# Substitutions in a minibinder against a PemK/MazF family toxin

Target, a bacterial PemK/MazF family toxin from a type II toxin-antitoxin system: MSTLRAGDIVTIDFPGVKGIKRRPAIVVSSSTYHRHRPDVIVGIVTSQIQQATAPTDHLLKDWAEEGLHRPSAFRTFLATLPATVAIPIGHCSERDWQGIVGCLKKAIAGSGKADV

Starting design, an 84-residue minibinder: QNVYKTPKFKKVLKKIMKLMKKMEKNFPASKKDQEELQKLMKEFLSLLAGGNKNAVFYFAPPESKKDFDDIFGDDSDYISVLSQ

Computed backbone of the complex, before any changes:
Amino acid sequence: MSTLRAGDIVTIDFPGVKGIKRRPAIVVSSSTYHRHRPDVIVGIVTSQIQQATAPTDHLLKDWAEEGLHRPSAFRTFLATLPATVAIPIGHCSERDWQGIVGCLKKAIAGSGKADV
Amino acid sequence: QNVYKTPKFKKVLKKIMKLMKKMEKNFPASKKDQEELQKLMKEFLSLLAGGNKNAVFYFAPPESKKDFDDIFGDDSDYISVLSQ
Repeated sequence: MSTLRAGDIVTIDFPGVKGIKRRPAIVVSSSTYHRHRPDVIVGIVTSQIQQATAPTDHLLKDWAEEGLHRPSAFRTFLATLPATVAIPIGHCSERDWQGIVGCLKKAIAGSGKADV
Repeated sequence: QNVYKTPKFKKVLKKIMKLMKKMEKNFPASKKDQEELQKLMKEFLSLLAGGNKNAVFYFAPPESKKDFDDIFGDDSDYISVLSQ
């Protein structure tokens, strides 16, 4: 059972074109999910905030207090990962978590109407 | 701890980097290359997770070059942990 919680900001060692990058991500999976699975669901965090303009992107308002070192955005680009490879570094503020929840609703639970 | 220095880990990482360079130059990647990347990524994460071969991993292949570059490219949010 994972000790990670929804809203936790983690780092993961993730491969890229030039080697391994230690990157931030945000846990979006719930405790119910973690009680029944060994993995977590994360969404990618990027410092390329000028490019994070989609309705499913959320500019983190409180990134510094949350443990990030530069202005950052959440992207609803999801992955499942073994919980043991995610290292917690912080936790989202309430307002940032609500923004992320909004992004997830737009990406996953859409109404099928063009009103977003 | 020392998994980054093992020959097995280094070999998997080299395969991933070679494949990613190919995908970067020949975007969009073939279905075969996307499936190979998924396989190698599972092996990479399994090694980081203490060799657990049953570790769950899913990663949808990026559909755009912009997303590929944000995830795998030179756009580094943090300092590289390893270099070749």

The site includes a target loop, Gly16 to Gly19, and neighbouring strands. These offer hydrophobic residues such as Phe14, Pro15, Ile20, Phe77 and Pro82, alongside polar Arg23, Thr46 and Arg75. The binder meets them with three helices and several loops. All structures and binding effects here are computed, not measured, and may be mistaken.

Each mutant is made from, and compared with, the working design, meaning the best so far. Substitutions are always in the binder.

## Y58K and F72Y

Problem: Loop residue Tyr58 hydrogen-bonds through its backbone to target Thr80. Phe72, in helix 3, rests on target Phe14 and shares a backbone bond with Val17. Are Y58K and F72Y together deleterious to binding?

Solution: No; they are predicted to be advantageous, and this mutant becomes the working design. Both positions keep their backbone-to-backbone bonds, Tyr72 still meets target Phe14, and binder Val56 and Phe59 gain contact with target Thr80 and Leu78, respectively. The loop may sit better, but neither substitution can be credited alone.

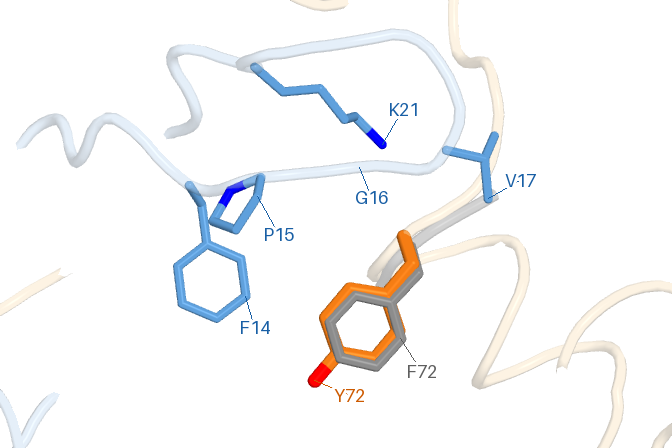
F72Y beside target Phe14 to Val17 and Lys21, with the old side chain gray, the new one orange and target residues blue. Each close-up shows one of several predicted models, with close polar atoms joined by dashes; the description keeps to bonds found in a majority of the models.

## A55L

Problem: Ala55, in a binder loop, only grazes target Pro82. Does A55L compromise recognition of the target?

Solution: Yes, predicted recognition is compromised. Leu55 reaches Pro82, but binder Val56 and Phe59 lose their contacts with target Thr80 and Leu78. The added bulk perhaps unsettles the rest of the loop.

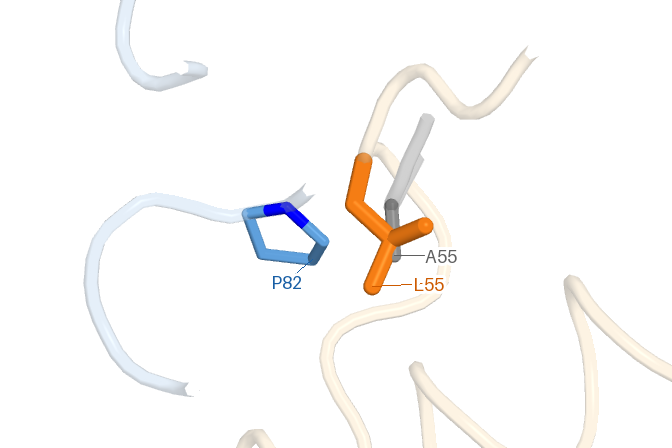
A55L beside target Pro82.

## K58L

Problem: The backbone of binder Lys58 pairs with that of target Thr80. Does K58L weaken or strengthen the binder's grip?

Solution: It weakens the modelled grip. Leu58 just brushes target Leu78, the backbone bond disappears, and binder Val56 and Phe57 lose contact with target Thr80 and Leu81. Leucine may favor a loop shape that fits this strand less well.

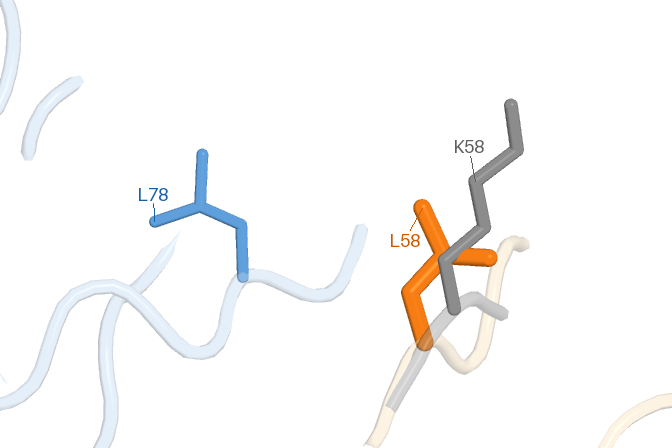
K58L near target Leu78, with the old binder laid onto the new pose.

## F59Y and D75R

Problem: In the binder's loops, Phe59 lies against target Ile44, Phe77, Leu78 and Ala79, while Asp75 skims target Lys21, Ser47 and Gln48. Could F59Y with D75R give a tighter hold?

Solution: No, a looser hold is predicted. Arg75 hydrogen-bonds to target Lys21 and Ser47 and touches Gln48, but Tyr59 retains only Phe77. A hydroxyl may suit that hydrophobic patch poorly, although the pairing leaves the cause uncertain.

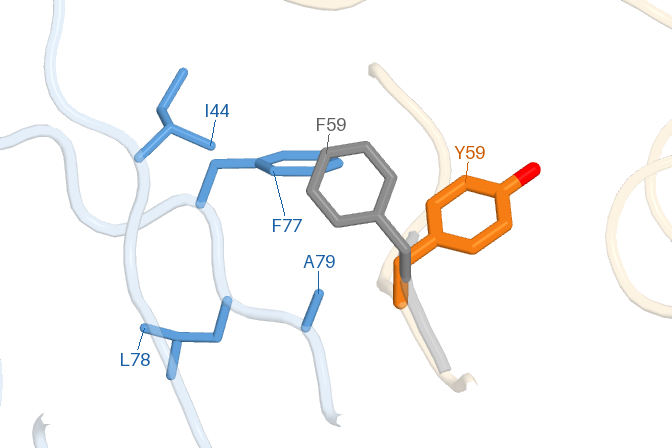
F59Y with target Ile44, Phe77, Leu78 and Ala79.

## F68I and D70E

Problem: In helix 3, Phe68 hardly reaches target Val17. Asp70 forms a salt bridge with target Arg75 and hydrogen-bonds to Thr46 and, through its backbone, Arg23. Verdict on F68I with D70E?

Solution: Strongly detrimental, by prediction. Ile68 makes no lasting target contact, and Glu70 keeps the hydrogen bonds but loses the salt bridge. The longer acid may misplace its charge, or removing the ring may disturb the helix; this mutant cannot separate the two.

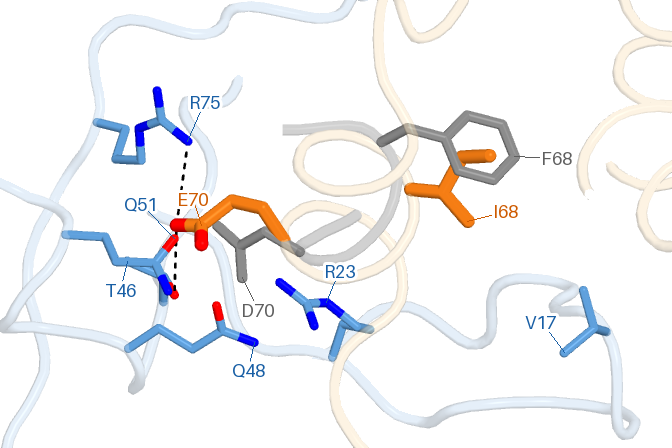
D70E and F68I with target Val17, Arg23, Thr46 and Arg75.

## D70W

Problem: Binder Asp70 links target Arg23, Thr46 and Arg75. Is D70W deleterious to binding?

Solution: Yes, it is computed to be deleterious. Trp70 lies against target Ile44, Thr46, Arg75 and Phe77 and still hydrogen-bonds to Thr46, but the salt bridge and the Arg23 bond are gone. Broader packing apparently cannot replace these polar links.

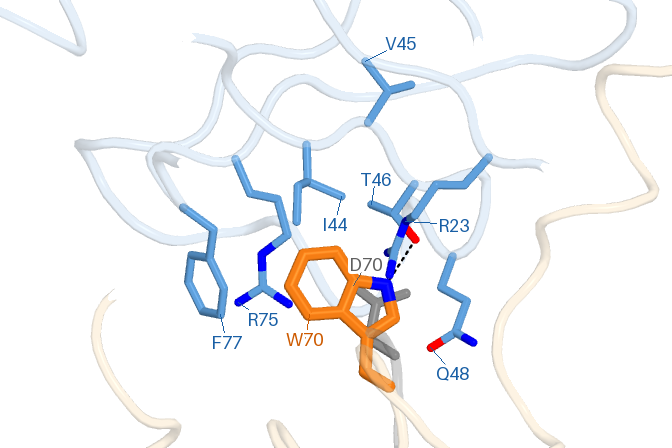
D70W among target Arg23, Ile44, Thr46, Arg75 and Phe77.

## F57Y

Problem: Phe57, in a binder loop, touches target Phe14 and Leu81. Does F57Y compromise recognition?

Solution: Yes, recognition is expected to suffer. Tyr57 keeps Leu81 but loses Phe14. Its hydroxyl is probably hard to accommodate among nonpolar side chains.

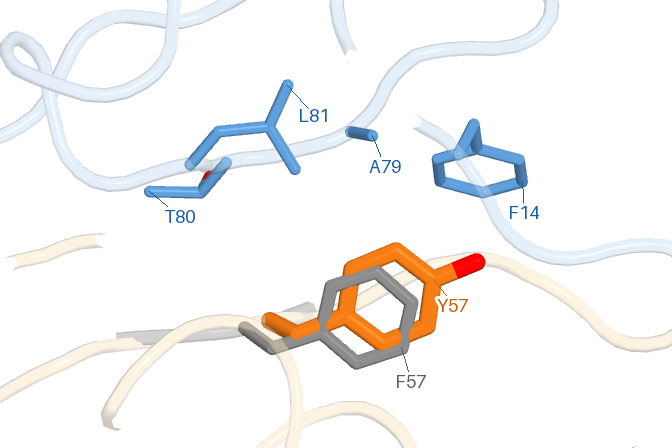
F57Y with target Phe14, Ala79, Thr80 and Leu81.

## M20Q

Problem: Met20, in helix 1, covers target Pro15, Gly16 and Val17. Does M20Q weaken or strengthen the grip?

Solution: It weakens the predicted grip. Gln20 hydrogen-bonds to the target backbone at Pro15 and Val17 and still touches Gly16 and Val17, but no longer packs against the proline. The new bonds may not repay the cost of stripping water from an amide.

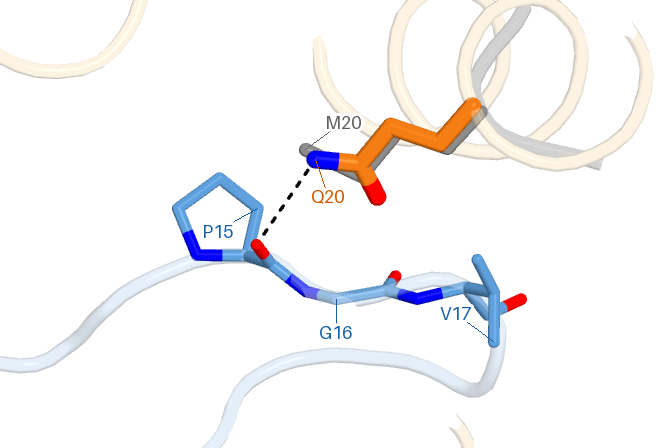
M20Q beside target Pro15, Gly16 and Val17.

## M41F and K58Y

Problem: Met41, in helix 2, sits against target Phe14 and Pro15, and binder Lys58 pairs backbones with target Thr80. Could M41F with K58Y tighten the hold?

Solution: No, the modelled hold is much looser. Phe41 meets the same partners, Tyr58 bonds to Thr80 without the backbone pairing, and binder Phe59 loses target Leu78. A rigid ring may crowd position 41, but restoring the starting tyrosine could also contribute.

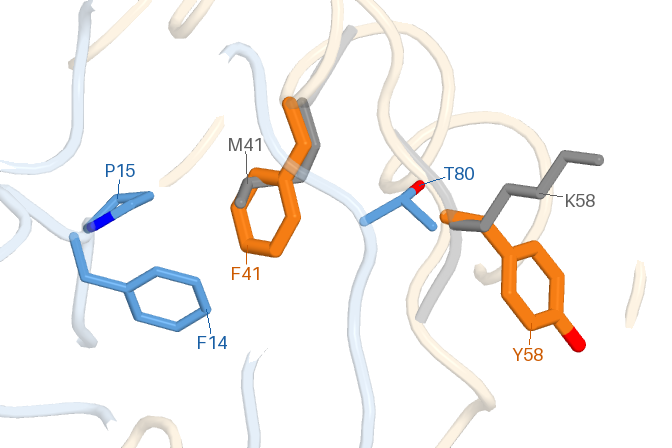
M41F and K58Y with target Phe14, Pro15 and Thr80.

## E24L

Problem: Glu24, in helix 1, leans on target Val17. Verdict on E24L?

Solution: Neutral in the prediction, so Glu24 stays. Leu24 makes only glancing contact with target Val17, which gains binder Met17 as a partner and loses Met20. These exchanges may cancel out.

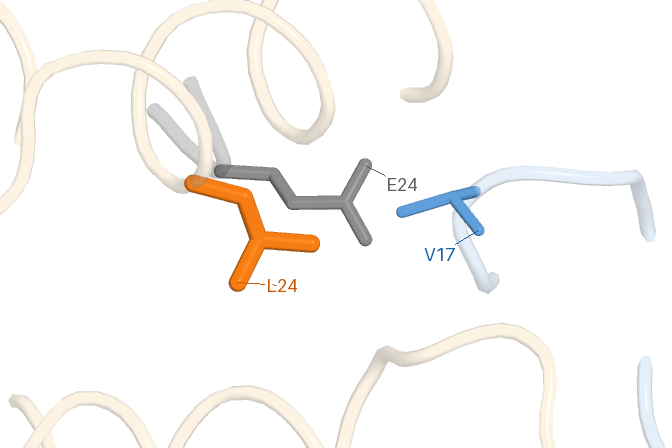
E24L near target Val17.

## G73I

Problem: Gly73, just after helix 3, hydrogen-bonds through its backbone to target Lys21. Is G73I deleterious to binding?

Solution: Yes, it is predicted to be highly deleterious. Ile73 meets target Thr11, Pro24 and His69, but the binder shifts on the target, losing the Lys21 bond, the backbone pairing with Thr80 and binder Phe59's contact with target Phe77. Glycine probably permits a turn or close approach that a branched side chain cannot.

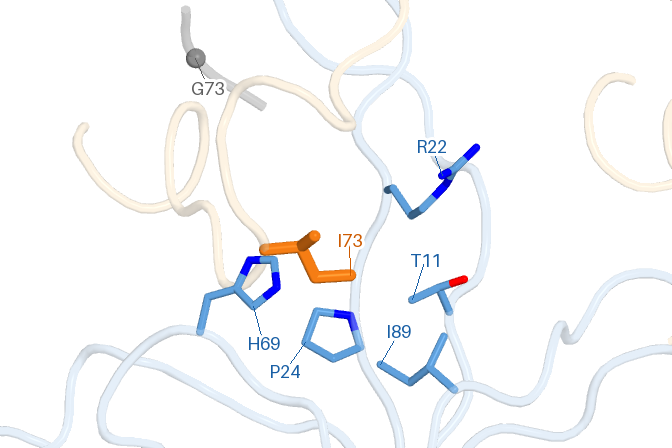
G73I with target Thr11, Pro24 and His69, the old binder laid onto the new pose.

## L45F

Problem: Leu45, in helix 2, touches target Pro82. Does L45F compromise recognition?

Solution: No, predicted recognition improves, and L45F joins the working design. Phe45 keeps Pro82 and also reaches target Ile12, Phe14, Pro15, Leu81 and Val85. The ring seems to fill hydrophobic space that leucine leaves open.

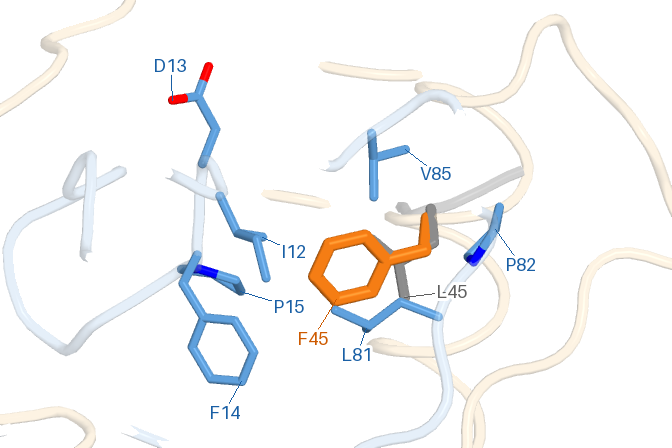
L45F among target Ile12, Phe14, Pro15, Leu81, Pro82 and Val85.

## Y78L

Problem: Tyr78, in the binder's tail, rests on target Arg23 and Pro24 and hydrogen-bonds to the backbone of Ser47. Does Y78L weaken or strengthen the grip?

Solution: Neither; the computed grip is essentially unchanged, and Tyr78 stays. Leu78 preserves the packing without the Ser47 bond, and binder Gly73 loses its bond to target Lys21. Packing may matter more here than the hydroxyl does.

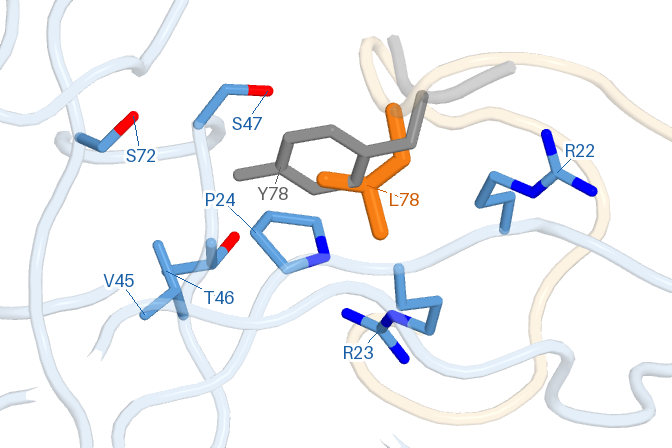
Y78L with target Arg23, Pro24 and Ser47.

## V81A

Problem: Val81, near the binder's C terminus, pairs backbones with target Ile20 and nestles against Ile20 and Arg22. Could V81A give a tighter hold?

Solution: No, the predicted hold stays similar, and Val81 remains. Ala81 has no persistent target contact, while binder Ile71 gains packing with target Phe14 and a hydrogen bond to target Lys21. Either these compensate or the tail's end contributes little.

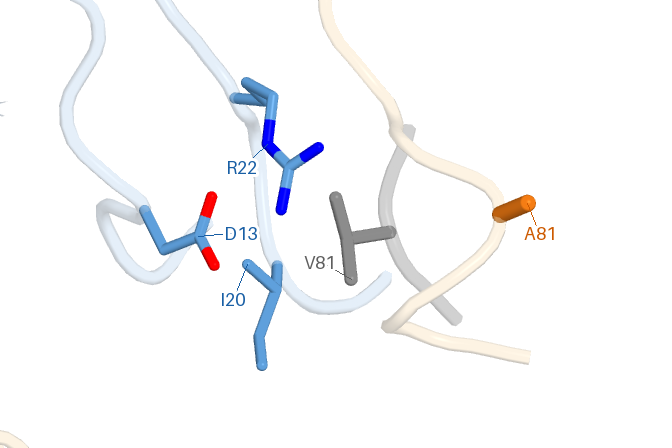
V81A near target Asp13, Ile20 and Arg22.

## D75N

Problem: Binder loop residue Asp75 makes only faint contact with target Lys21 and Gln48. Verdict on D75N?

Solution: Beneficial, as modelled, and D75N is carried forward. Asn75 hydrogen-bonds to target Ser47 and, through its backbone, to target Lys21. That lysine loses its bond to binder Gly73 but gains a salt bridge with Asp74 and a hydrogen bond with Ser80. A neutral amide may help this acidic loop settle. Arg75 makes similar bonds in a lower-ranked mutant, but F59Y obscures its effect there.

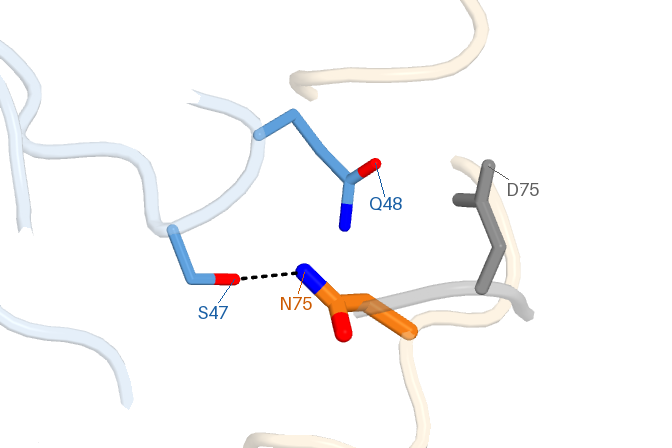
D75N beside target Ser47 and Gln48.

## K21I

Problem: The binder's own Lys21, in helix 1, lies against target Val17. Is K21I deleterious to binding?

Solution: No, it is predicted to be neutral, and the lysine stays. Ile21 scarcely meets Val17, binder Met20 loses that contact, and binder Asp74 loses its salt bridge with target Lys18. The contacts do not explain why these losses are tolerated.

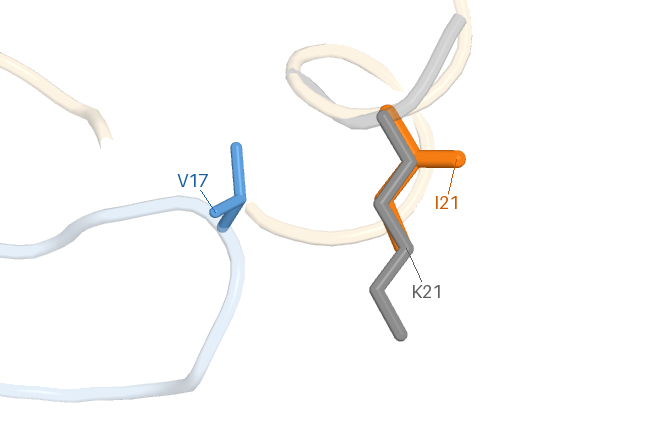
Binder substitution K21I near target Val17.

## The design with L45F, Y58K, F72Y and D75N

Best design overall: QNVYKTPKFKKVLKKIMKLMKKMEKNFPASKKDQEELQKLMKEFFSLLAGGNKNAVFKFAPPESKKDFDDIYGDNSDYISVLSQ

It ranks far above the starting design, and its interface is predicted with confidence.

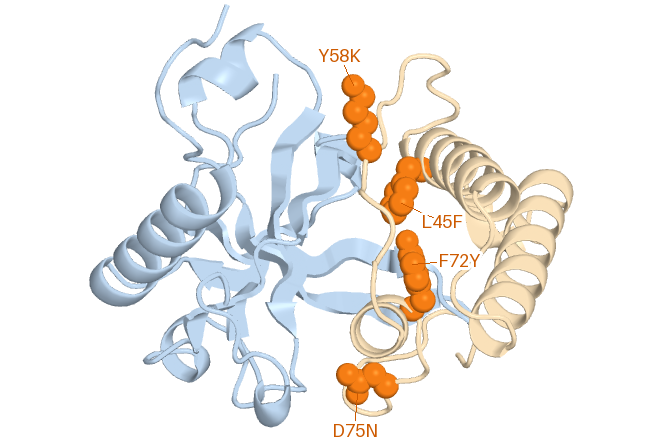
The whole complex, target pale blue and binder pale orange, with side chains that differ from the start as orange spheres.

## What this target wants from a binder

The predictions favor nonpolar side chains over the target's hydrophobic surface: binder Phe45 reaching target Phe14 and Pro82, Phe57 against Leu81, and Met20 across Pro15 to Val17. Keeping binder Met41 and Phe59 also looks prudent, though both are changed only in paired substitutions. Lys58 and Tyr72, favored as a pair, hold backbone bonds to target Thr80 and Val17.

On the polar side, the predictions favor a short acid at binder position 70 facing target Arg75, glycine at 73, and asparagine at 75 beside target Lys21 and Ser47. Binder positions 21, 24, 78 and 81 each tolerate the one substitution tried.

They disfavor polar groups at binder positions 20 and 57, leucine at 55 or 58, a bulky ring at 70 and, especially, a branched side chain at 73. New contacts seem to help most when the central packing, the backbone pairing with target Thr80 and the salt bridge to target Arg75 survive.